# Residue replacements in an antibody Fv directed at ribosomal protein uL18

The target is large ribosomal subunit protein uL18: MAAKRLTGRLRRKRRVRQKVQGTEGRPRLTVYRSLNHIYAQVINDRTGQTLAAASTLSKELQGKLKATGNSGAAQAVGELVAQKALERGIKKVVFDRNGFLYHGRIKKLAEAARQKGLEF

The starting antibody Fv, with each chain numbered sequentially, is: VH: EVQLVQSGAEVKKPGASVKVSCKASGYTFTNNNMHWVRQAPGQGLEWIGGIIPSDGRTFYRRKFQGRVTMTADTSTSTVYMELSSLRSEDTAVYYCARVGDDDPFTLAYWGQGTLVTVSS VL: DVQVTQSPSSLSASVGDRVTITCRSSQSFDPDFASTLISWYLHKPGKAPQLLIYEASKRASGVPDRFSGSGSGTDFTLTISSLQPEDFATYYCQQFNNHRITFGQGTKVEIK

Backbone model:
Amino acid sequence: MAAKRLTGRLRRKRRVRQKVQGTEGRPRLTVYRSLNHIYAQVINDRTGQTLAAASTLSKELQGKLKATGNSGAAQAVGELVAQKALERGIKKVVFDRNGFLYHGRIKKLAEAARQKGLEF
Amino acid sequence: EVQLVQSGAEVKKPGASVKVSCKASGYTFTNNNMHWVRQAPGQGLEWIGGIIPSDGRTFYRRKFQGRVTMTADTSTSTVYMELSSLRSEDTAVYYCARVGDDDPFTLAYWGQGTLVTVSS
Amino acid sequence: DVQVTQSPSSLSASVGDRVTITCRSSQSFDPDFASTLISWYLHKPGKAPQLLIYEASKRASGVPDRFSGSGSGTDFTLTISSLQPEDFATYYCQQFNNHRITFGQGTKVEIK
């Protein structure tokens, strides 16, 4: 399902009401985006422990990305973080876009993680 | 150009509260997280907490939990930090700092600092 | 809370010296991802801190090439290849994790 851009007021109201918090049984998949990189972590908010992580700088993606700032790179990161999470028995997560719009690279990462098998 | 302008110096007695303001300009206020950092005389930099202006979520260093409140006023593009039950060791220069444009992990823009003195 | 420990806490050096400051984090997960969360700052009395290095090794805009960063996992290094008079300051490493920021205790670089 593609995210739609909302008006500024609706975006603020919607974002404020969407308090994202992971639990022991459903950790939080959180994402960060820079100009040239995208990062994902799966975090147990109860303990503060990072359970899985991936980024465009991950060793597993070294030499496999033509560029790091595009949707293809975001897809690769989404697949990798999902793979690492699933290897640890984590299937259900809560997605936290950290105030970024659900569009472009953020959306591509999330779609790839779902296609790999994460539920959120 | 990004500018962060803080309120003026304050002198307080132990047990009082202080509220420091940080007015942001030169960018869309809700796009970037804001943090508060202090430095007491002879001490290092100490992170106090941060706020996501778009949804109001706050994150505090554990030692300040229960004494600090951060808020954002989107109508005035201003972030506030209130510290209660002041002690002499709270004497410090307090800085607001905004994360980078394309790097959410670093503090790229800093306010001028606000000296808060707590003395009998 | 994540702890970040700098070494040394202070040092004395002369103009032209090579200076190395280390930073160790108590928390590690993906070594390459960990380095994206590390930055270095310069701080002089009476001035706001200044970002020097982000993502462990990238210089911020306007920062001279004598400043360099390296490291991965839990161990990171700031190097000043040839110390200049304006470089006498206190240096901090910083780690970001899950909205939270931790500074090292600082390294004061003083003139010998």

All structures and binding effects described here are computed, not measured.

## Round 1: heavy-chain R57->S

The replacement R57->S, in heavy-chain CDR-H2, is predicted to diminish binding sharply. In the parent, meaning the best design so far, this arginine forms a salt bridge with target D96. Serine is short and uncharged, and the variant cannot be placed reliably on the target, which suggests that the salt bridge helps anchor the complex. R57 stays.

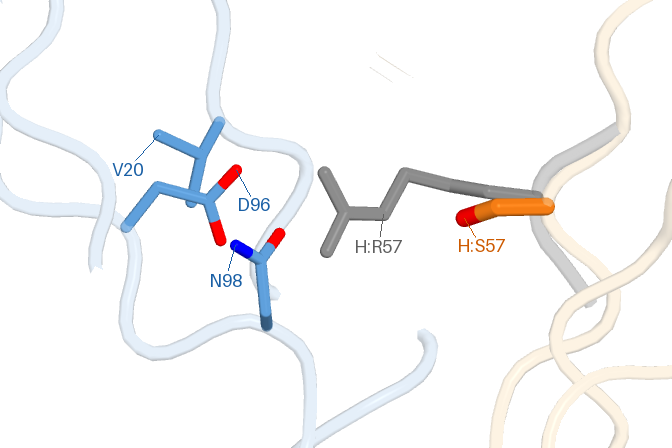
Heavy-chain R57->S, overlaid on the parent's pose, with the old side chain in gray, the new one in orange, and target V20, D96 and N98 in blue. The close-ups each come from a single predicted structure, whose polar contacts are dashed; the description keeps to bonds found in a majority of the models.

## Round 2: light-chain E55->Y

With E55->Y in light-chain CDR-L2, the design ranks about level with the parent. Tyrosine preserves the glutamate's hydrogen bond to target Y39 and also rests against target Y39 and L57. Elsewhere, light-chain D32 meets target K59, and light-chain N97 gains a hydrogen bond to target T50. The added contacts bring no evident advantage, and the parent is retained.

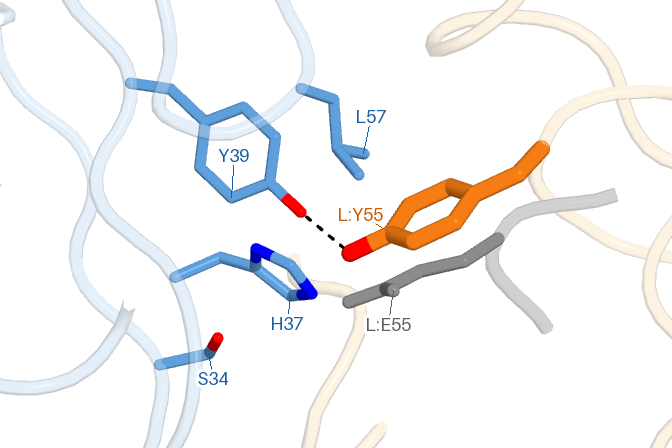
Light-chain E55->Y beside target S34, H37, Y39 and L57.

## Round 3: light-chain N97->Y

The predicted effect of N97->Y, in light-chain CDR-L3, is negative. The asparagine only grazes target Q41 and T50, so there is little direct contact to lose, yet the tyrosine variant has no dependable modelled position. The long phenolic side chain may be hard to accommodate here. The replacement is dropped.

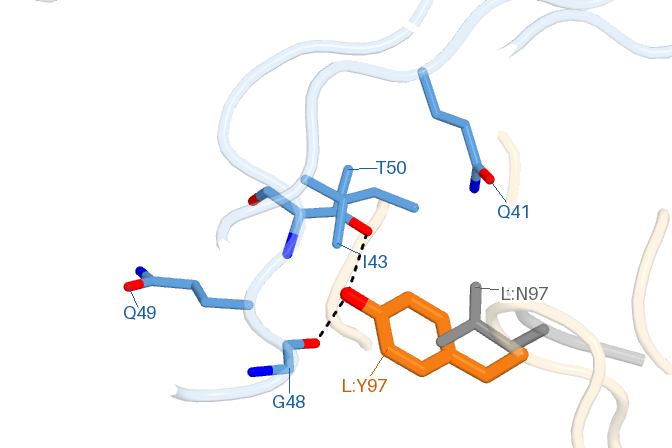
Light-chain N97->Y with target Q41, I43, G48, Q49 and T50.

## Round 4: heavy-chain R57->Y

A variant carrying R57->Y in heavy-chain CDR-H2 ranks far lower than the parent. Tyrosine offers more reach than serine and can donate a hydrogen bond, but it has no positive charge to pair with target D96, and the placement of the Fv again becomes uncertain. Bulk apparently cannot substitute for the salt bridge, so arginine is kept.

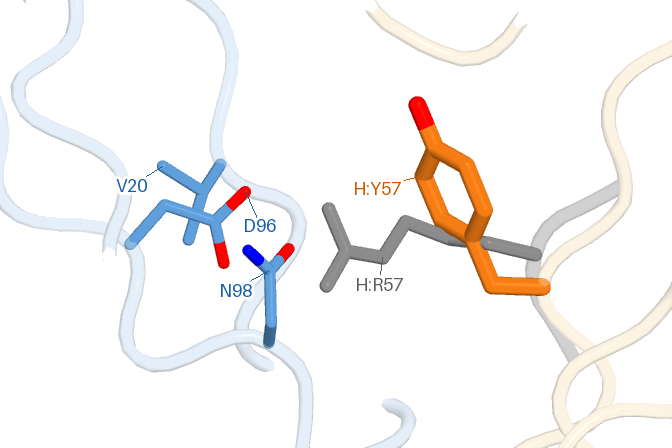
Heavy-chain R57->Y, overlaid on the parent's pose, near target V20, D96 and N98.

## Round 5: light-chain H99->N

In light-chain CDR-L3, H99->N is predicted to boost binding. Both histidine and asparagine form a hydrogen bond with target N98, so the contacts alone do not explain the gain. One possibility is that the smaller amide makes the same bond with an easier fit. This variant becomes the parent.

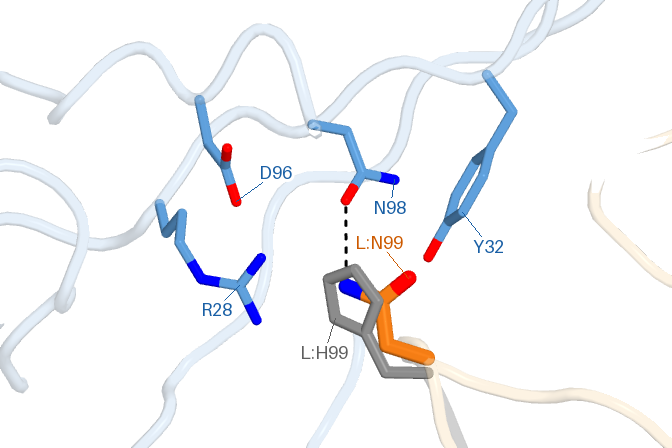
Light-chain H99->N among target R28, Y32, D96 and N98.

## Round 6: heavy-chain F105->Y

The design with F105->Y in heavy-chain CDR-H3 is predicted to bind much worse. The parent's phenylalanine lies against the rings of target Y32 and Y39, whereas the variant yields no trustworthy arrangement of the complex. Tyrosine adds only a hydroxyl, but a buried hydroxyl needs both room and a hydrogen-bond partner, and this aromatic cluster may not supply them. F105 remains.

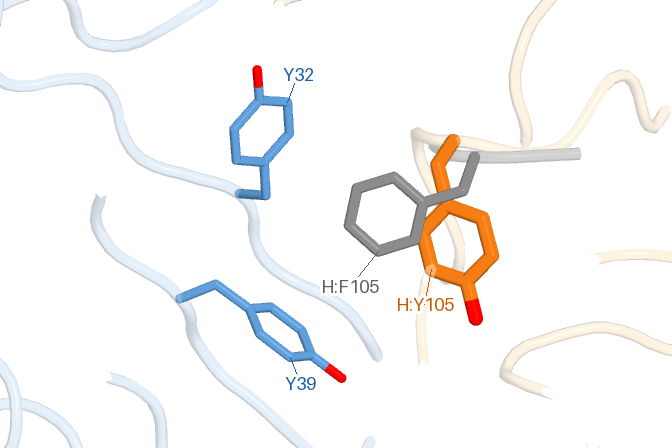
Heavy-chain F105->Y with target Y32 and Y39.

## Round 7: light-chain N97->H

The replacement N97->H, in light-chain CDR-L3, has a positive predicted effect. Where asparagine merely brushes target Q41 in the current parent, histidine forms a hydrogen bond to the backbone of target G48. CDR-H3 also gains hydrogen bonds: the backbone of heavy-chain D101 pairs with that of target L35, and the backbone of heavy-chain D102 bonds to target S34.

Histidine plausibly reaches a partner that asparagine misses while demanding less space than tyrosine. The new parent carries light-chain H97 and N99.

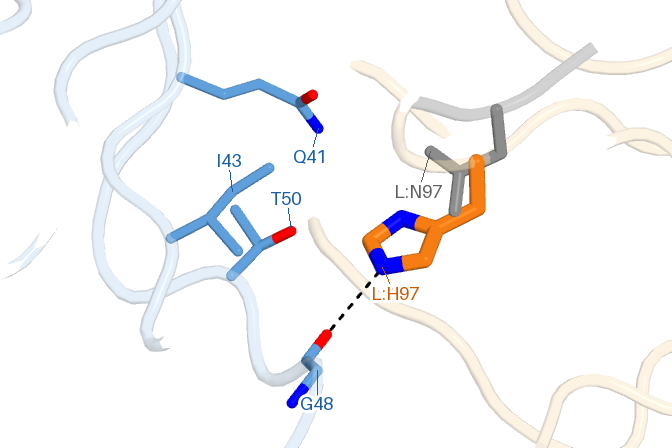
Light-chain N97->H beside target Q41, I43, G48 and T50.

## Round 8: heavy-chain I52->R

With I52->R in heavy-chain CDR-H2, the design ranks lower. Isoleucine sits against target N98; arginine touches both N98 and G99 of the target and forms hydrogen bonds to the side chain and backbone of the former. Meanwhile, heavy-chain S54 loses its hydrogen bond to the target G99 backbone, heavy-chain D101 loses its bond to target L35, and heavy-chain R57 no longer lies near the like charge of target R28.

The long arginine may win its local contacts by shifting the surrounding interface. I52 is retained.

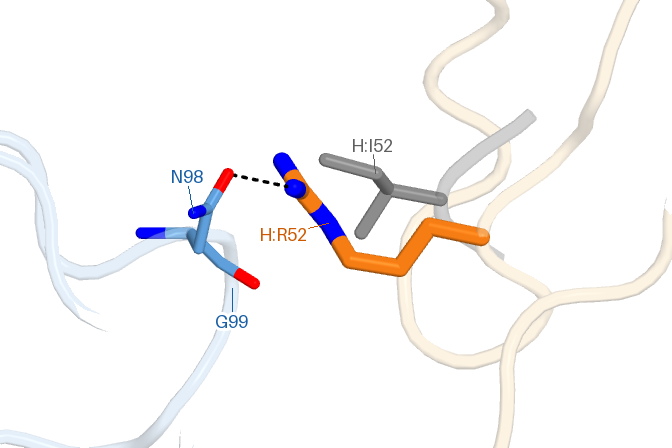
Heavy-chain I52->R with target N98 and G99.

## Round 9: heavy-chain R57->H

The predicted effect of R57->H, in heavy-chain CDR-H2, is strongly negative. The parent's arginine pairs with target D96 despite lying near the positive target R28, while the histidine variant finds no well-defined position. Histidine is shorter and mostly neutral at physiological pH. Together with serine and tyrosine, it points to a need for a long, positively charged side chain, and the parent stands.

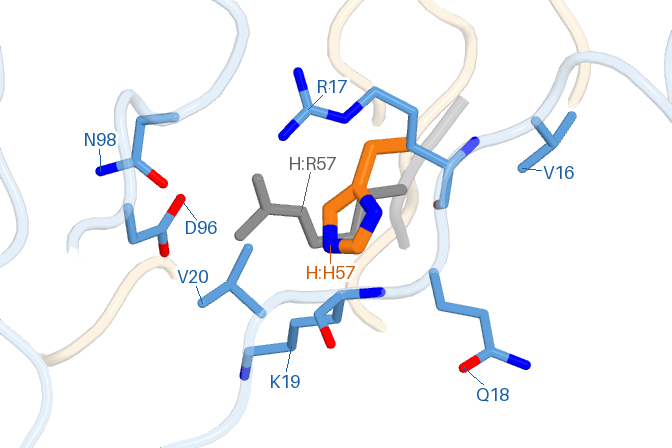
Heavy-chain R57->H with target V16 through V20, D96 and N98.

## Round 10: light-chain N98->W

In light-chain CDR-L3, N98->W is predicted to diminish binding greatly. The asparagine forms a hydrogen bond with target R28 and nestles against target I43; with tryptophan, the modelled complex is too uncertain to assign contacts. The indole cannot accept a hydrogen bond as the amide oxygen does, and it is probably too large for the site. The asparagine stays.

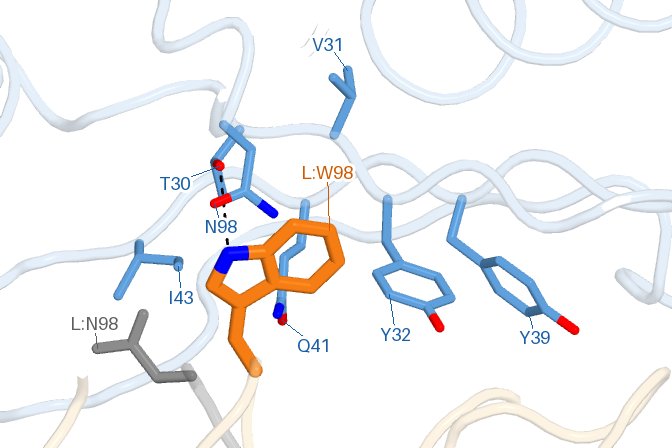
Light-chain N98->W among target T30, V31, Y32, Y39, Q41, I43 and N98.

## Round 11: heavy-chain D102->Q

Predicted binding is essentially unchanged by D102->Q in heavy-chain CDR-H3. Either residue bonds to target S34 through its own backbone, which may explain why removing the charge and lengthening the side chain matter so little. The replacement is not carried forward.

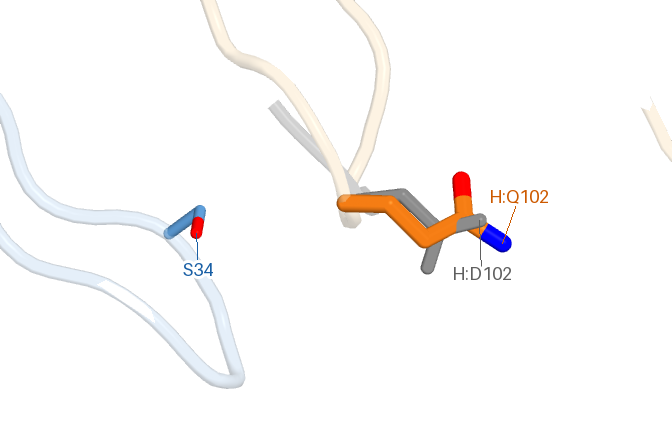
Heavy-chain D102->Q next to target S34.

## Round 12: heavy-chain D101->E

The variant with D101->E, also in heavy-chain CDR-H3, ranks about the same as the parent. The backbone hydrogen bond to target L35 disappears, and glutamate makes no lasting contact of its own. Also lost are the bonds from heavy-chain S54 and D102 to target G99 and S34, respectively, and the contact of light-chain D30 with target A53. Light-chain T36 newly touches target L57.

Either that gain compensates or the lost contacts contribute little; the structures do not settle which. The parent keeps D101.

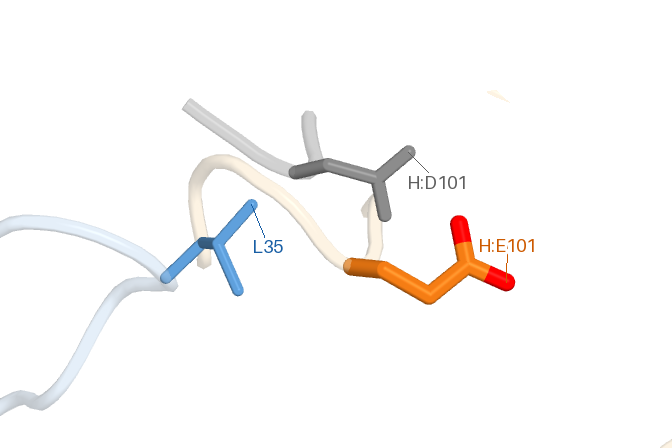
Heavy-chain D101->E next to target L35.

## Round 13: light-chain D32->E and F33->I

With D32->E and F33->I together in light-chain CDR-L1, the design is predicted to bind worse. The parent's aspartate forms a salt bridge with target K84, though it also lies near the negative target E60; glutamate instead rests against target S58. The phenylalanine spreads across target Y39, Q41, A53 and S55, of which isoleucine reaches only A53.

The lost salt bridge, the reduced coverage by a shorter, branched side chain, or both could be responsible. Neither replacement is kept.

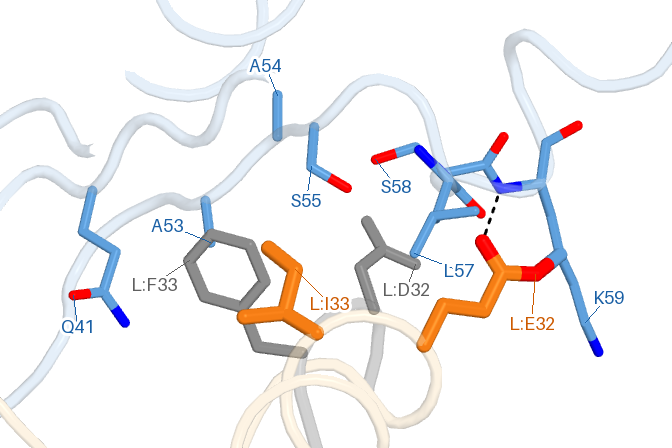
Light-chain D32->E and F33->I with target Q41, A53, A54, S55, L57, S58 and K59.

## Round 14: heavy-chain I52->P

In heavy-chain CDR-H2, I52->P is predicted to diminish binding. Proline gives up the isoleucine's contact with target N98 and finds no stable alternative. Heavy-chain R57 gains a hydrogen bond to that target residue, but heavy-chain D101 and D102 lose theirs to target L35 and S34, as does light-chain E55 to target Y39.

Proline constrains the backbone and, like arginine in round 8, may alter how the Fv sits on the target. Isoleucine again remains.

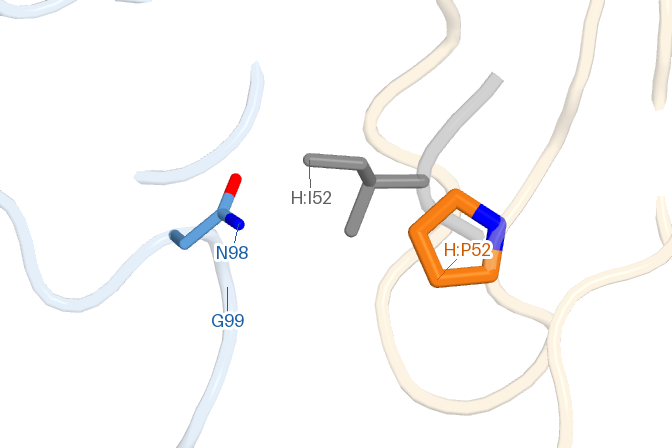
Heavy-chain I52->P with target N98 and G99.

## Round 15: heavy-chain D103->N and light-chain F33->M

Combining D103->N in heavy-chain CDR-H3 with F33->M in light-chain CDR-L1 gives a design that ranks higher. Heavy-chain residue 103 only skims target S34, before and after. Methionine keeps the phenylalanine's contacts with target Y39, Q41 and A53 but not S55, and light-chain E55 loses its hydrogen bond to target Y39.

These contacts do not account for the improvement. Flexible methionine might fit the surface more comfortably, or removing a charge from the acidic CDR-H3 might help, but neither replacement is tested alone. Both are carried forward.

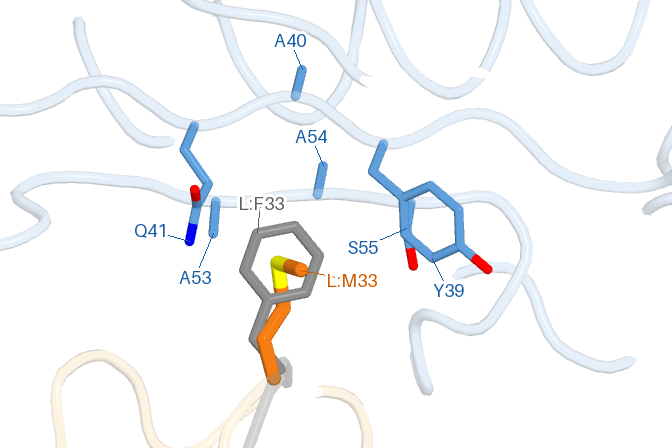
Light-chain F33->M with target Y39, A40, Q41, A53, A54 and S55.

## The resulting design

The design from round 15 is the best overall and ranks far higher than the start. It combines heavy-chain D103->N with light-chain F33->M, N97->H and H99->N.

Its sequence is: VH: EVQLVQSGAEVKKPGASVKVSCKASGYTFTNNNMHWVRQAPGQGLEWIGGIIPSDGRTFYRRKFQGRVTMTADTSTSTVYMELSSLRSEDTAVYYCARVGDDNPFTLAYWGQGTLVTVSS VL: DVQVTQSPSSLSASVGDRVTITCRSSQSFDPDMASTLISWYLHKPGKAPQLLIYEASKRASGVPDRFSGSGSGTDFTLTISSLQPEDFATYYCQQFHNNRITFGQGTKVEIK

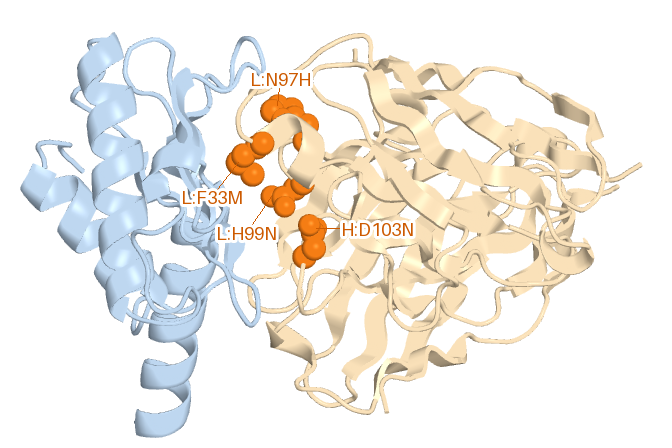
The whole final complex, with the target in pale blue, the Fv in pale orange, and side chains that differ from the start as orange spheres.

## What uL18 wants from a binder

The predictions favor a largely nonpolar cover for target Y32 and Y39. Heavy-chain F105 contacts both rings, joined by light-chain F96 at Y32 and by heavy-chain P104 and light-chain M33 and T36 at Y39. At light-chain position 33, methionine and phenylalanine both span target Y39, Q41 and A53, although the evidence for a preference comes only from paired replacements.

Around this patch, the predictions favor well-fitted polar groups. Heavy-chain position 57 calls for arginine to pair with target D96, with isoleucine at heavy-chain position 52 resting against target N98. Light-chain CDR-L3 does best with compact hydrogen-bonding residues: H97 for the target G48 backbone, N98 for target R28, and N99 for target N98. Light-chain D32 retains its salt bridge to target K84, while heavy-chain positions 101 and 102, which bond through their backbones, tolerate the modest changes tried.

The predictions disfavor removing the charge of heavy-chain R57, adding a hydroxyl to heavy-chain F105, placing arginine or proline at heavy-chain position 52, and introducing large aromatics at light-chain positions 97 and 98. Extra contacts alone do not ensure stronger predicted binding; the size and chemistry of each side chain appear to matter more.